# Side-chain swaps in a minibinder against a HicB family protein

The target is a HicB family protein from the Patescibacteria group.

Target sequence: MRKYKNTLQKGSVRYVVFKENDVWYAAGLEFNIVESGDTPQEAILLLFESLSGYVESAKKIKSRPNILNQTTNDEYETMWQNSQKDKEQTKNIFSSGILNMNQILQGLPVPA

Starting binder: RKFRVVRLEKGGLSVDFVLFLRDGELKYVAIIIPSNLSKEEREKAFEEALKELYPKLPEIFRELSQ

Predicted starting complex, target first:
Amino acid sequence: MRKYKNTLQKGSVRYVVFKENDVWYAAGLEFNIVESGDTPQEAILLLFESLSGYVESAKKIKSRPNILNQTTNDEYETMWQNSQKDKEQTKNIFSSGILNMNQILQGLPVPA
Amino acid sequence: RKFRVVRLEKGGLSVDFVLFLRDGELKYVAIIIPSNLSKEEREKAFEEALKELYPKLPEIFRELSQ
Repeated sequence: MRKYKNTLQKGSVRYVVFKENDVWYAAGLEFNIVESGDTPQEAILLLFESLSGYVESAKKIKSRPNILNQTTNDEYETMWQNSQKDKEQTKNIFSSGILNMNQILQGLPVPA
Repeated sequence: RKFRVVRLEKGGLSVDFVLFLRDGELKYVAIIIPSNLSKEEREKAFEEALKELYPKLPEIFRELSQ
């Protein structure tokens, strides 16, 4: 039985933000998308924009779920796993987290 | 001008919330600053930071909408 974590309506994308050679990077693991910037905030914002565009394009062409559930890059997978440990983190990992599909496609409710 | 960063500190965790508008909707991504906290401590502190962020959203939305 095939069971995909991510579909066009639900799921999540894990990400890591890290610095290498004086450049900030943000990588979305399940889509294998990487962006760079001069600051970690710029890198993650650009990543979010690319993730959003990827999902929007997949919805327009009604893509099969496999493009939302790609085999992850080993280096980024290691970074994410290390970021989840209770022990020390490497110097080149700045942040990690999870973006839910709703966060990618929909906005926050704005109180009046 | 395109985004705002709100840094919040809770329970030994520092979080930079990067907030921005996309198609007129307010969105965020979080950058969690590395810490020596356990996974459970990080998750609890993040939820508390998110609760503190929520009341700030109307002002941030207005600023980003100008």

All structures and binding changes here are computed predictions, not experimental observations.

## I31L

Problem: Can the I31L mutant out-bind the starting design?

Solution: Yes, it is predicted to, and it becomes the incumbent. On the binder's third strand, Ile31 meets target Pro40, Gln41, Ile44 and Phe94. Leucine keeps these and adds Val17 and Ser95, perhaps because branching farther from the backbone suits this largely nonpolar patch. Binder Pro34 and Asn36 also pick up target Thr90 and Lys87, respectively.

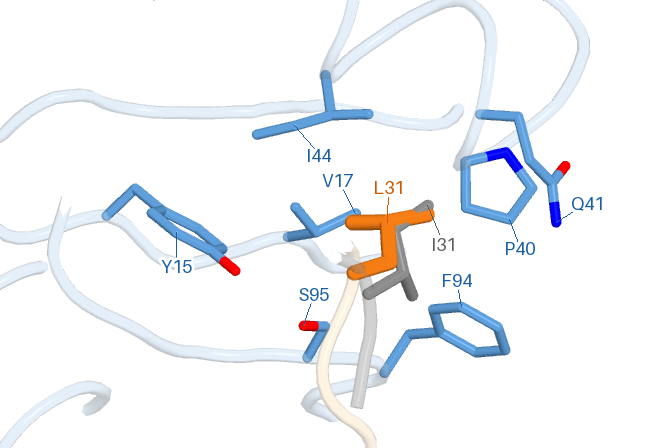
I31L near target Val17, Ile44 and Phe94, with the old side chain gray, the new one orange and target residues blue. In every panel, a dashed line is a polar contact in that particular model; the text counts only contacts that most of the models share.

## A30P

Problem: Does A30P improve complementarity with the target?

Solution: Yes, predicted binding improves, and the swap is kept. Binder position 30, on the third strand, retains its backbone hydrogen bond to target Tyr15, while binder Asn36 gains side-chain contact with target Lys87. Proline may help by holding the backbone in a suitable shape.

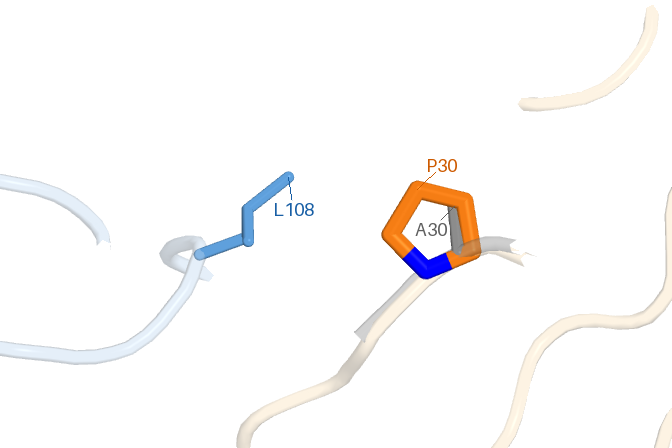
A30P beside target Leu108.

## V18A

Problem: Is the V18A mutant a weaker or stronger partner for the target?

Solution: Much weaker, the prediction suggests. Val18, on the binder's second strand, rests against target Gln41, whereas alanine makes no lasting contact. Binder Leu31 and Pro34 also lose target Pro40 and Phe94, so the smaller side chain probably loosens the surrounding fit.

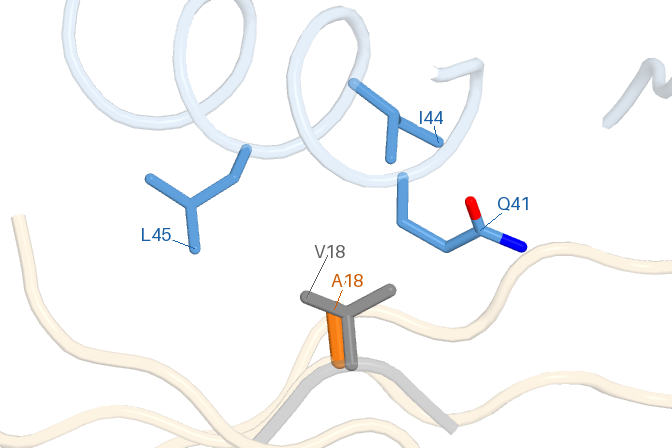
V18A near target Gln41, Ile44 and Leu45.

## R7F

Problem: Might the R7F mutant be expected to bind more poorly?

Solution: Yes, far poorer binding is expected. Arg7, on the binder's first strand, only grazes target Gln41 and Phe94, yet with phenylalanine the complex cannot be modelled reliably. Such faint contacts do not explain the loss.

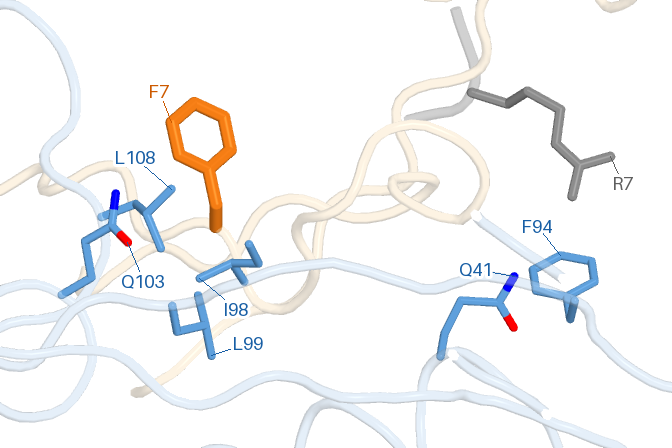
R7F laid onto the earlier design's pose, near target Gln41 and Phe94.

## F3Y

Problem: How would F3Y change the interaction with the target?

Solution: Its predicted strength would hardly change, so Phe3 stays. This binder loop residue lies against target Gln41, Glu42 and Leu45. Tyrosine gives up Glu42 but keeps the others, suggesting that the ring matters more than an added hydroxyl.

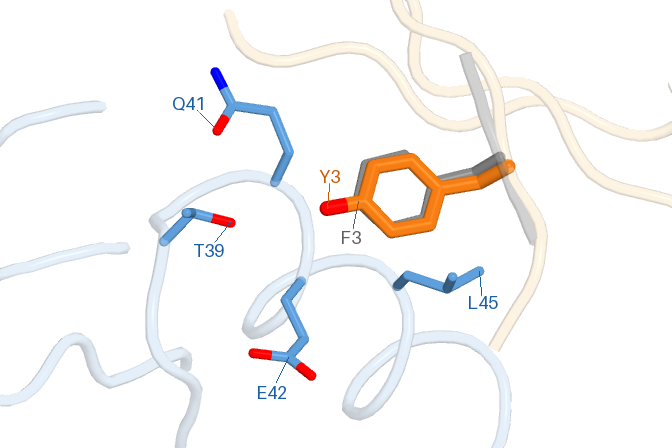
F3Y near target Gln41, Glu42 and Leu45.

## R7P

Problem: Can the R7P mutant out-bind the incumbent?

Solution: No, it is predicted to fall far short. Again, replacing the binder's lightly engaged Arg7 leaves no trustworthy bound arrangement. Proline can disrupt a strand, but since phenylalanine also fares badly, arginine's charge or flexibility may matter.

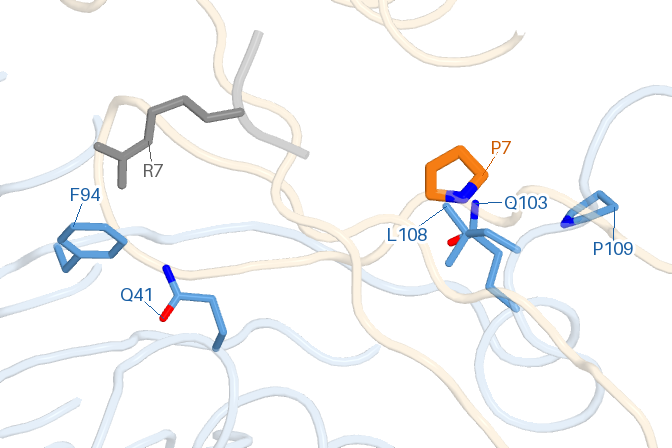
R7P laid onto the earlier design's pose, near target Gln41 and Phe94.

## V29L

Problem: Does V29L improve complementarity with the target?

Solution: Yes, modelled binding improves, making this mutant the incumbent. Val29, on the binder's third strand, touches target Ile44 and Phe48. The longer leucine also reaches Leu45 and Leu99, probably filling this hydrophobic site more fully. Other contacts shift: binder Arg22, Tyr28 and Leu50 gain target Phe48, Val110 and Pro111, while binder Lys27 loses a hydrogen bond to the target's Gln106 backbone.

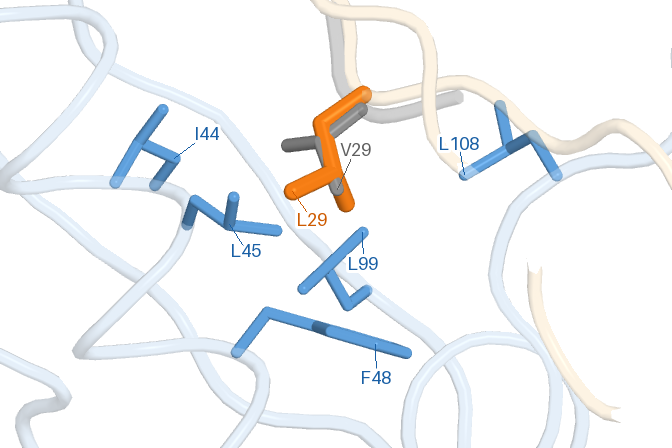
V29L among target Ile44, Leu45, Phe48 and Leu99.

## L50T

Problem: Is the L50T mutant a weaker or stronger partner?

Solution: Neither, by prediction, so Leu50 remains. It sits in the binder's helix against target Pro111, which the shorter threonine scarcely reaches. Binder Tyr54 loses its hydrogen bond to the backbone of target Ala112, but binder Leu57 gains Pro111, perhaps compensating.

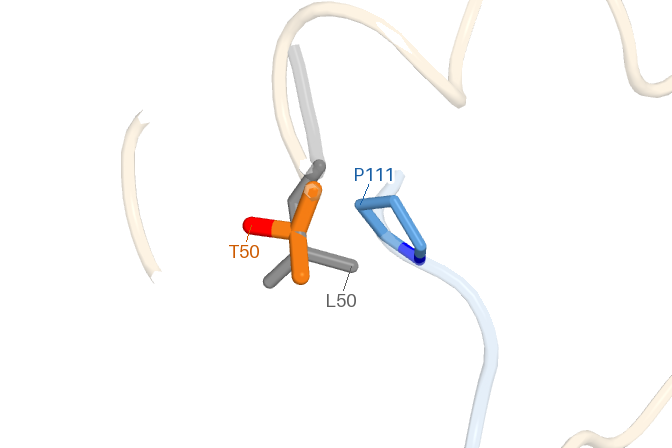
L50T beside target Pro111.

## V18H

Problem: Might the V18H mutant be expected to bind more poorly?

Solution: Yes, much poorer binding is expected. Binder Val18 leans on target Gln41, but histidine yields no dependable model of the complex. With both alanine and this larger, polar ring doing badly, the site seems to need something close to valine in size and character.

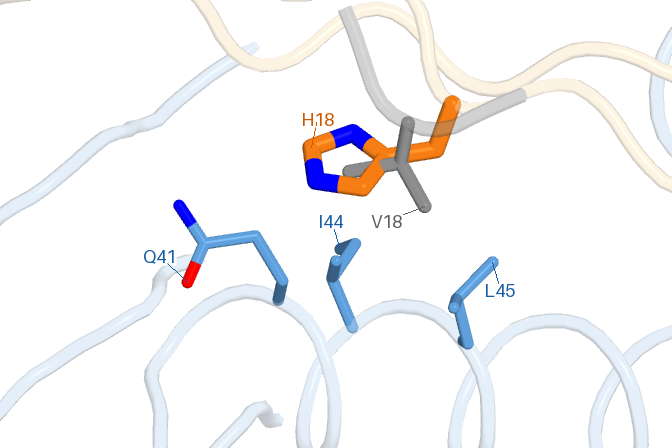
V18H near target Gln41, Ile44 and Leu45.

## F20W

Problem: How would F20W change the interaction?

Solution: It would greatly weaken predicted binding. Either ring, on the binder's second strand, meets target Leu45 and Phe48. With tryptophan, however, binder Arg1 loses target Leu46, and binder Arg22 loses target Phe48 and a hydrogen bond to the Leu105 backbone. The bulkier ring may displace its neighbours, outweighing contacts regained by binder Lys27 and Pro34.

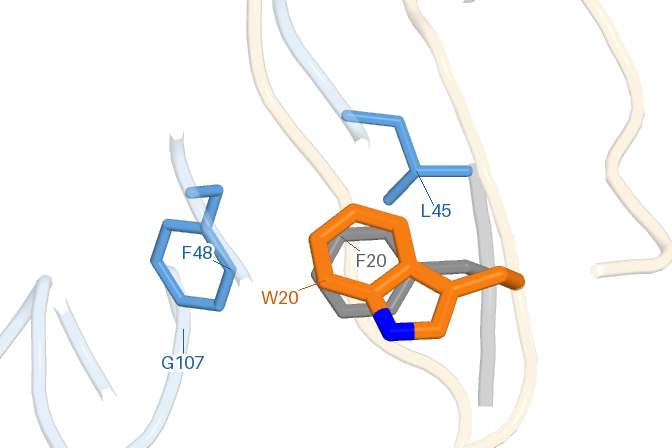
F20W near target Leu45 and Phe48.

## Y28W

Problem: Can the Y28W mutant out-bind the incumbent?

Solution: No, its computed binding is far worse. Tyr28, on the binder's third strand, pairs backbone to backbone with target Leu108 and lies along Leu108, Pro109 and Val110. Tryptophan keeps the pairing and adds hydrogen bonds to the Leu108 and Pro109 backbone, but no longer nestles against Pro109. These changes do not readily explain so large a drop.

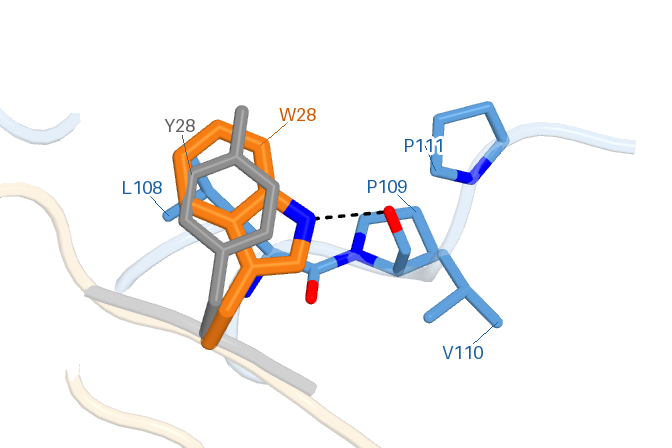
Y28W along target Leu108, Pro109 and Val110.

## L31F

Problem: Does L31F improve complementarity with the target?

Solution: No, predicted binding worsens sharply. Compared with binder Leu31, phenylalanine reaches target Val17 but loses Gln41 and Ile44. Binder Phe3, Leu29 and Ile33 also part from target Gln41, Ile44 and Phe94, respectively. A site that accepts isoleucine and prefers leucine seems too tight for a rigid ring.

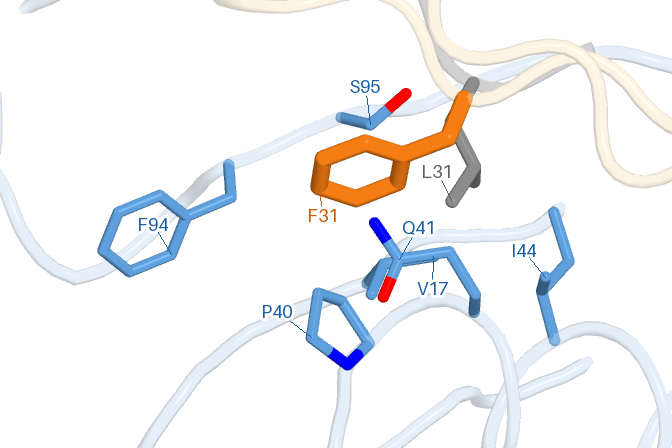
L31F near target Val17, Gln41, Ile44 and Phe94.

## L29N

Problem: Is the L29N mutant a weaker or stronger partner?

Solution: Far weaker, according to the model. Binder Leu29 engages target Ile44, Leu45, Phe48 and Leu99, but asparagine retains only Phe48. Binder Arg22 also loses its hold on target Phe48 and Leu105. A polar amide is probably costly among these greasy side chains, where even the smaller valine serves.

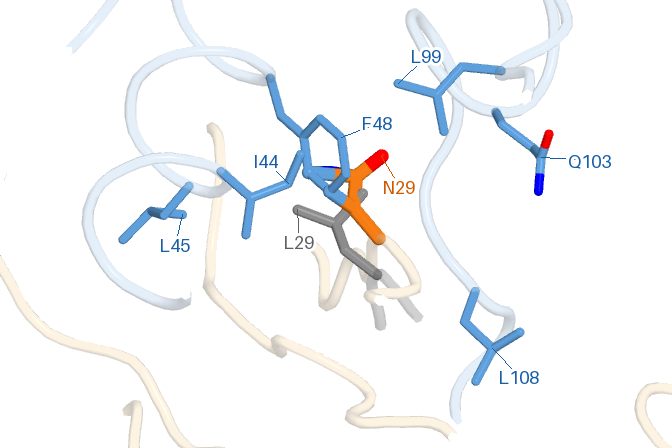
L29N among target Ile44, Leu45, Phe48 and Leu99.

## F3W

Problem: Might the F3W mutant be expected to bind more poorly?

Solution: No, predicted binding is similar, and the incumbent stands. Tryptophan in this binder loop keeps target Glu42 and Leu45 but drops Gln41, while binder Arg1 and Pro34 add contact with target Glu49 and Phe94. Every aromatic tried here touches Leu45, which may be what counts.

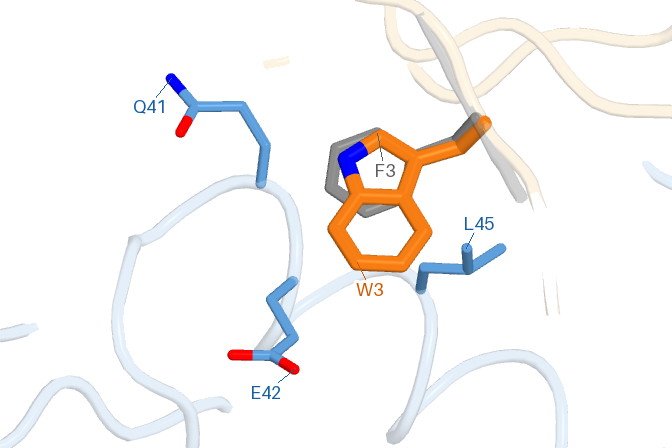
F3W near target Gln41, Glu42 and Leu45.

## K27A

Problem: How would K27A change the interaction?

Solution: It would leave predicted binding about the same, and Lys27 stays. From the binder's third strand, lysine runs along target Gln106, Gly107 and Leu108, whereas alanine touches only Gly107. The long, charged side chain apparently contributes little.

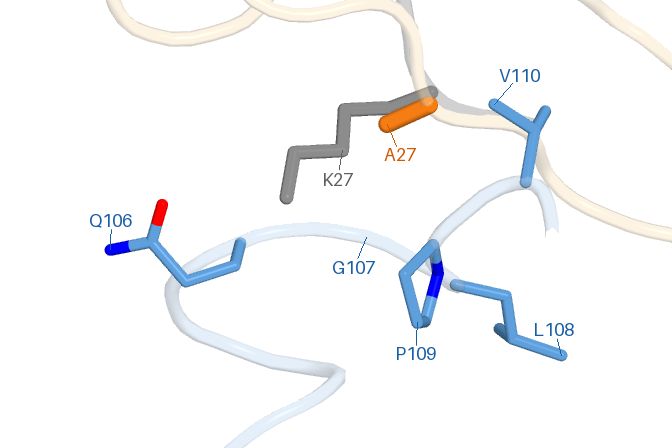
K27A beside target Gln106, Gly107 and Leu108.

## N36D

Problem: Can the N36D mutant out-bind the incumbent?

Solution: No, it is predicted to tie, so Asn36 remains. Both residues in this binder loop form a hydrogen bond to the backbone of target Lys87. No salt bridge appears, which may be why the added negative charge brings nothing.

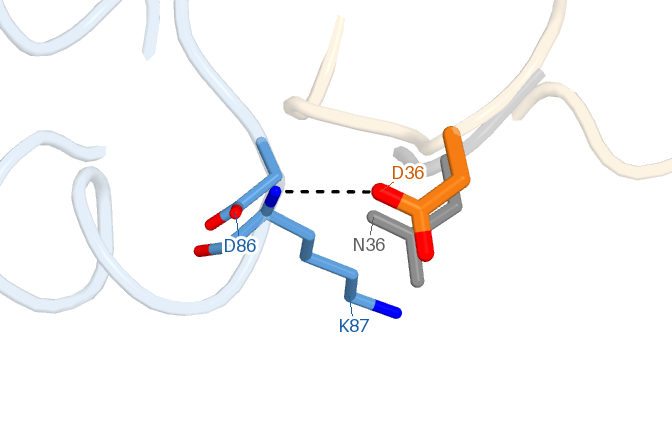
N36D near target Asp86 and Lys87.

## D16Y

Problem: Does D16Y improve complementarity with the target?

Solution: No, modelled binding becomes much worse. Asp16, on the binder's second strand, hydrogen-bonds to target Gln41, and tyrosine trades that bond for contact with Phe94. Binder Phe3 also loses target Gln41 and Glu42, and binder Pro34 shifts from target Thr90 to Phe94. A small polar partner for Gln41 seems worth more than a new aromatic contact.

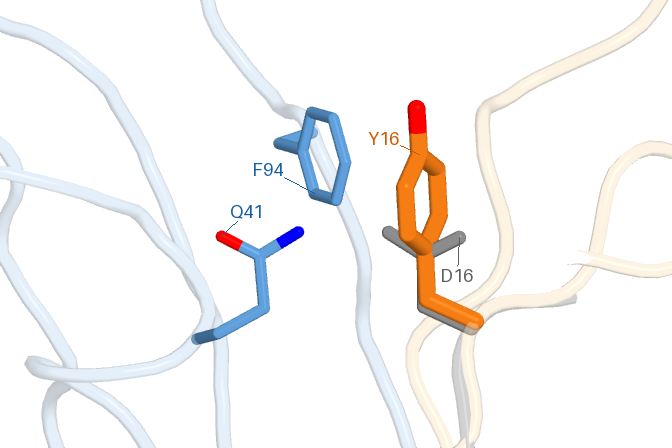
D16Y near target Gln41 and Phe94.

## R1K

Problem: Is the R1K mutant a weaker or stronger partner?

Solution: Apparently neither, as modelled, so Arg1 stays. At the binder's N-terminus, arginine touches target Leu45 and Leu46 and forms a salt bridge with Glu49. Lysine holds no persistent contact, suggesting that these interactions at a presumably mobile chain end add little.

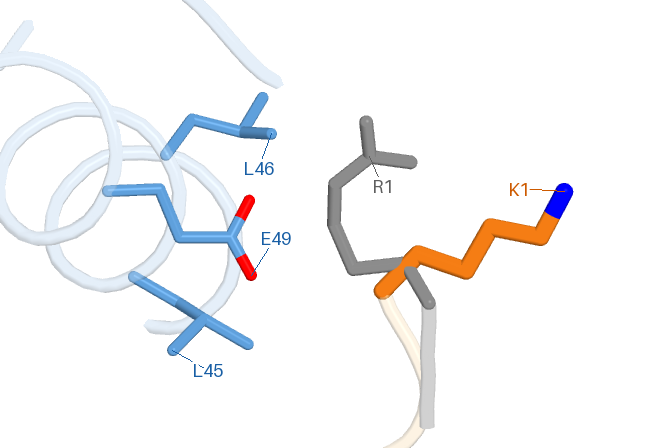
R1K near target Leu45, Leu46 and Glu49.

## The resulting design

The best design carries I31L/A30P/V29L. It is predicted to bind far better than the starting binder, with a confidently modelled interface.

Final sequence: RKFRVVRLEKGGLSVDFVLFLRDGELKYLPLIIPSNLSKEEREKAFEEALKELYPKLPEIFRELSQ

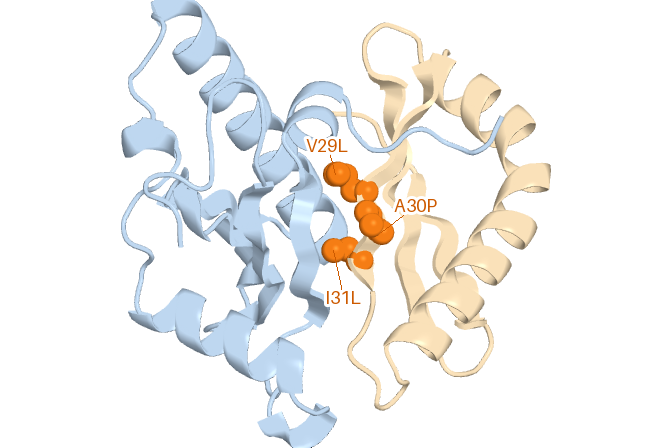
The final complex, with the target pale blue, the binder pale orange and the side chains changed by I31L/A30P/V29L as orange spheres.

## What this target wants from a binder

The predictions favor a binder whose third strand fits closely against the target's hydrophobic surface. Leucine is preferred at binder position 29, facing target Ile44, Leu45, Phe48 and Leu99, and at 31, facing Pro40, Gln41, Ile44 and Phe94. Proline suits position 30. Backbone hydrogen bonds from binder positions 28, 30 and 32 to target Leu108, Tyr15 and Ser95 appear to anchor the strand.

Around this core, the predictions favor keeping binder Asp16 and Val18 against target Gln41, binder Phe20 against target Leu45 and Phe48, and binder Tyr28 along target Leu108 to Val110. Binder Arg7 also seems worth keeping, despite its faint contacts. Binder position 3 accepts phenylalanine, tyrosine or tryptophan, and positions 1, 27, 36 and 50 tolerate the swaps tried.

The changes to avoid, by prediction, are larger rings at binder positions 16, 18, 20, 28 and 31, alanine at 18, a polar amide at 29, and phenylalanine or proline at 7.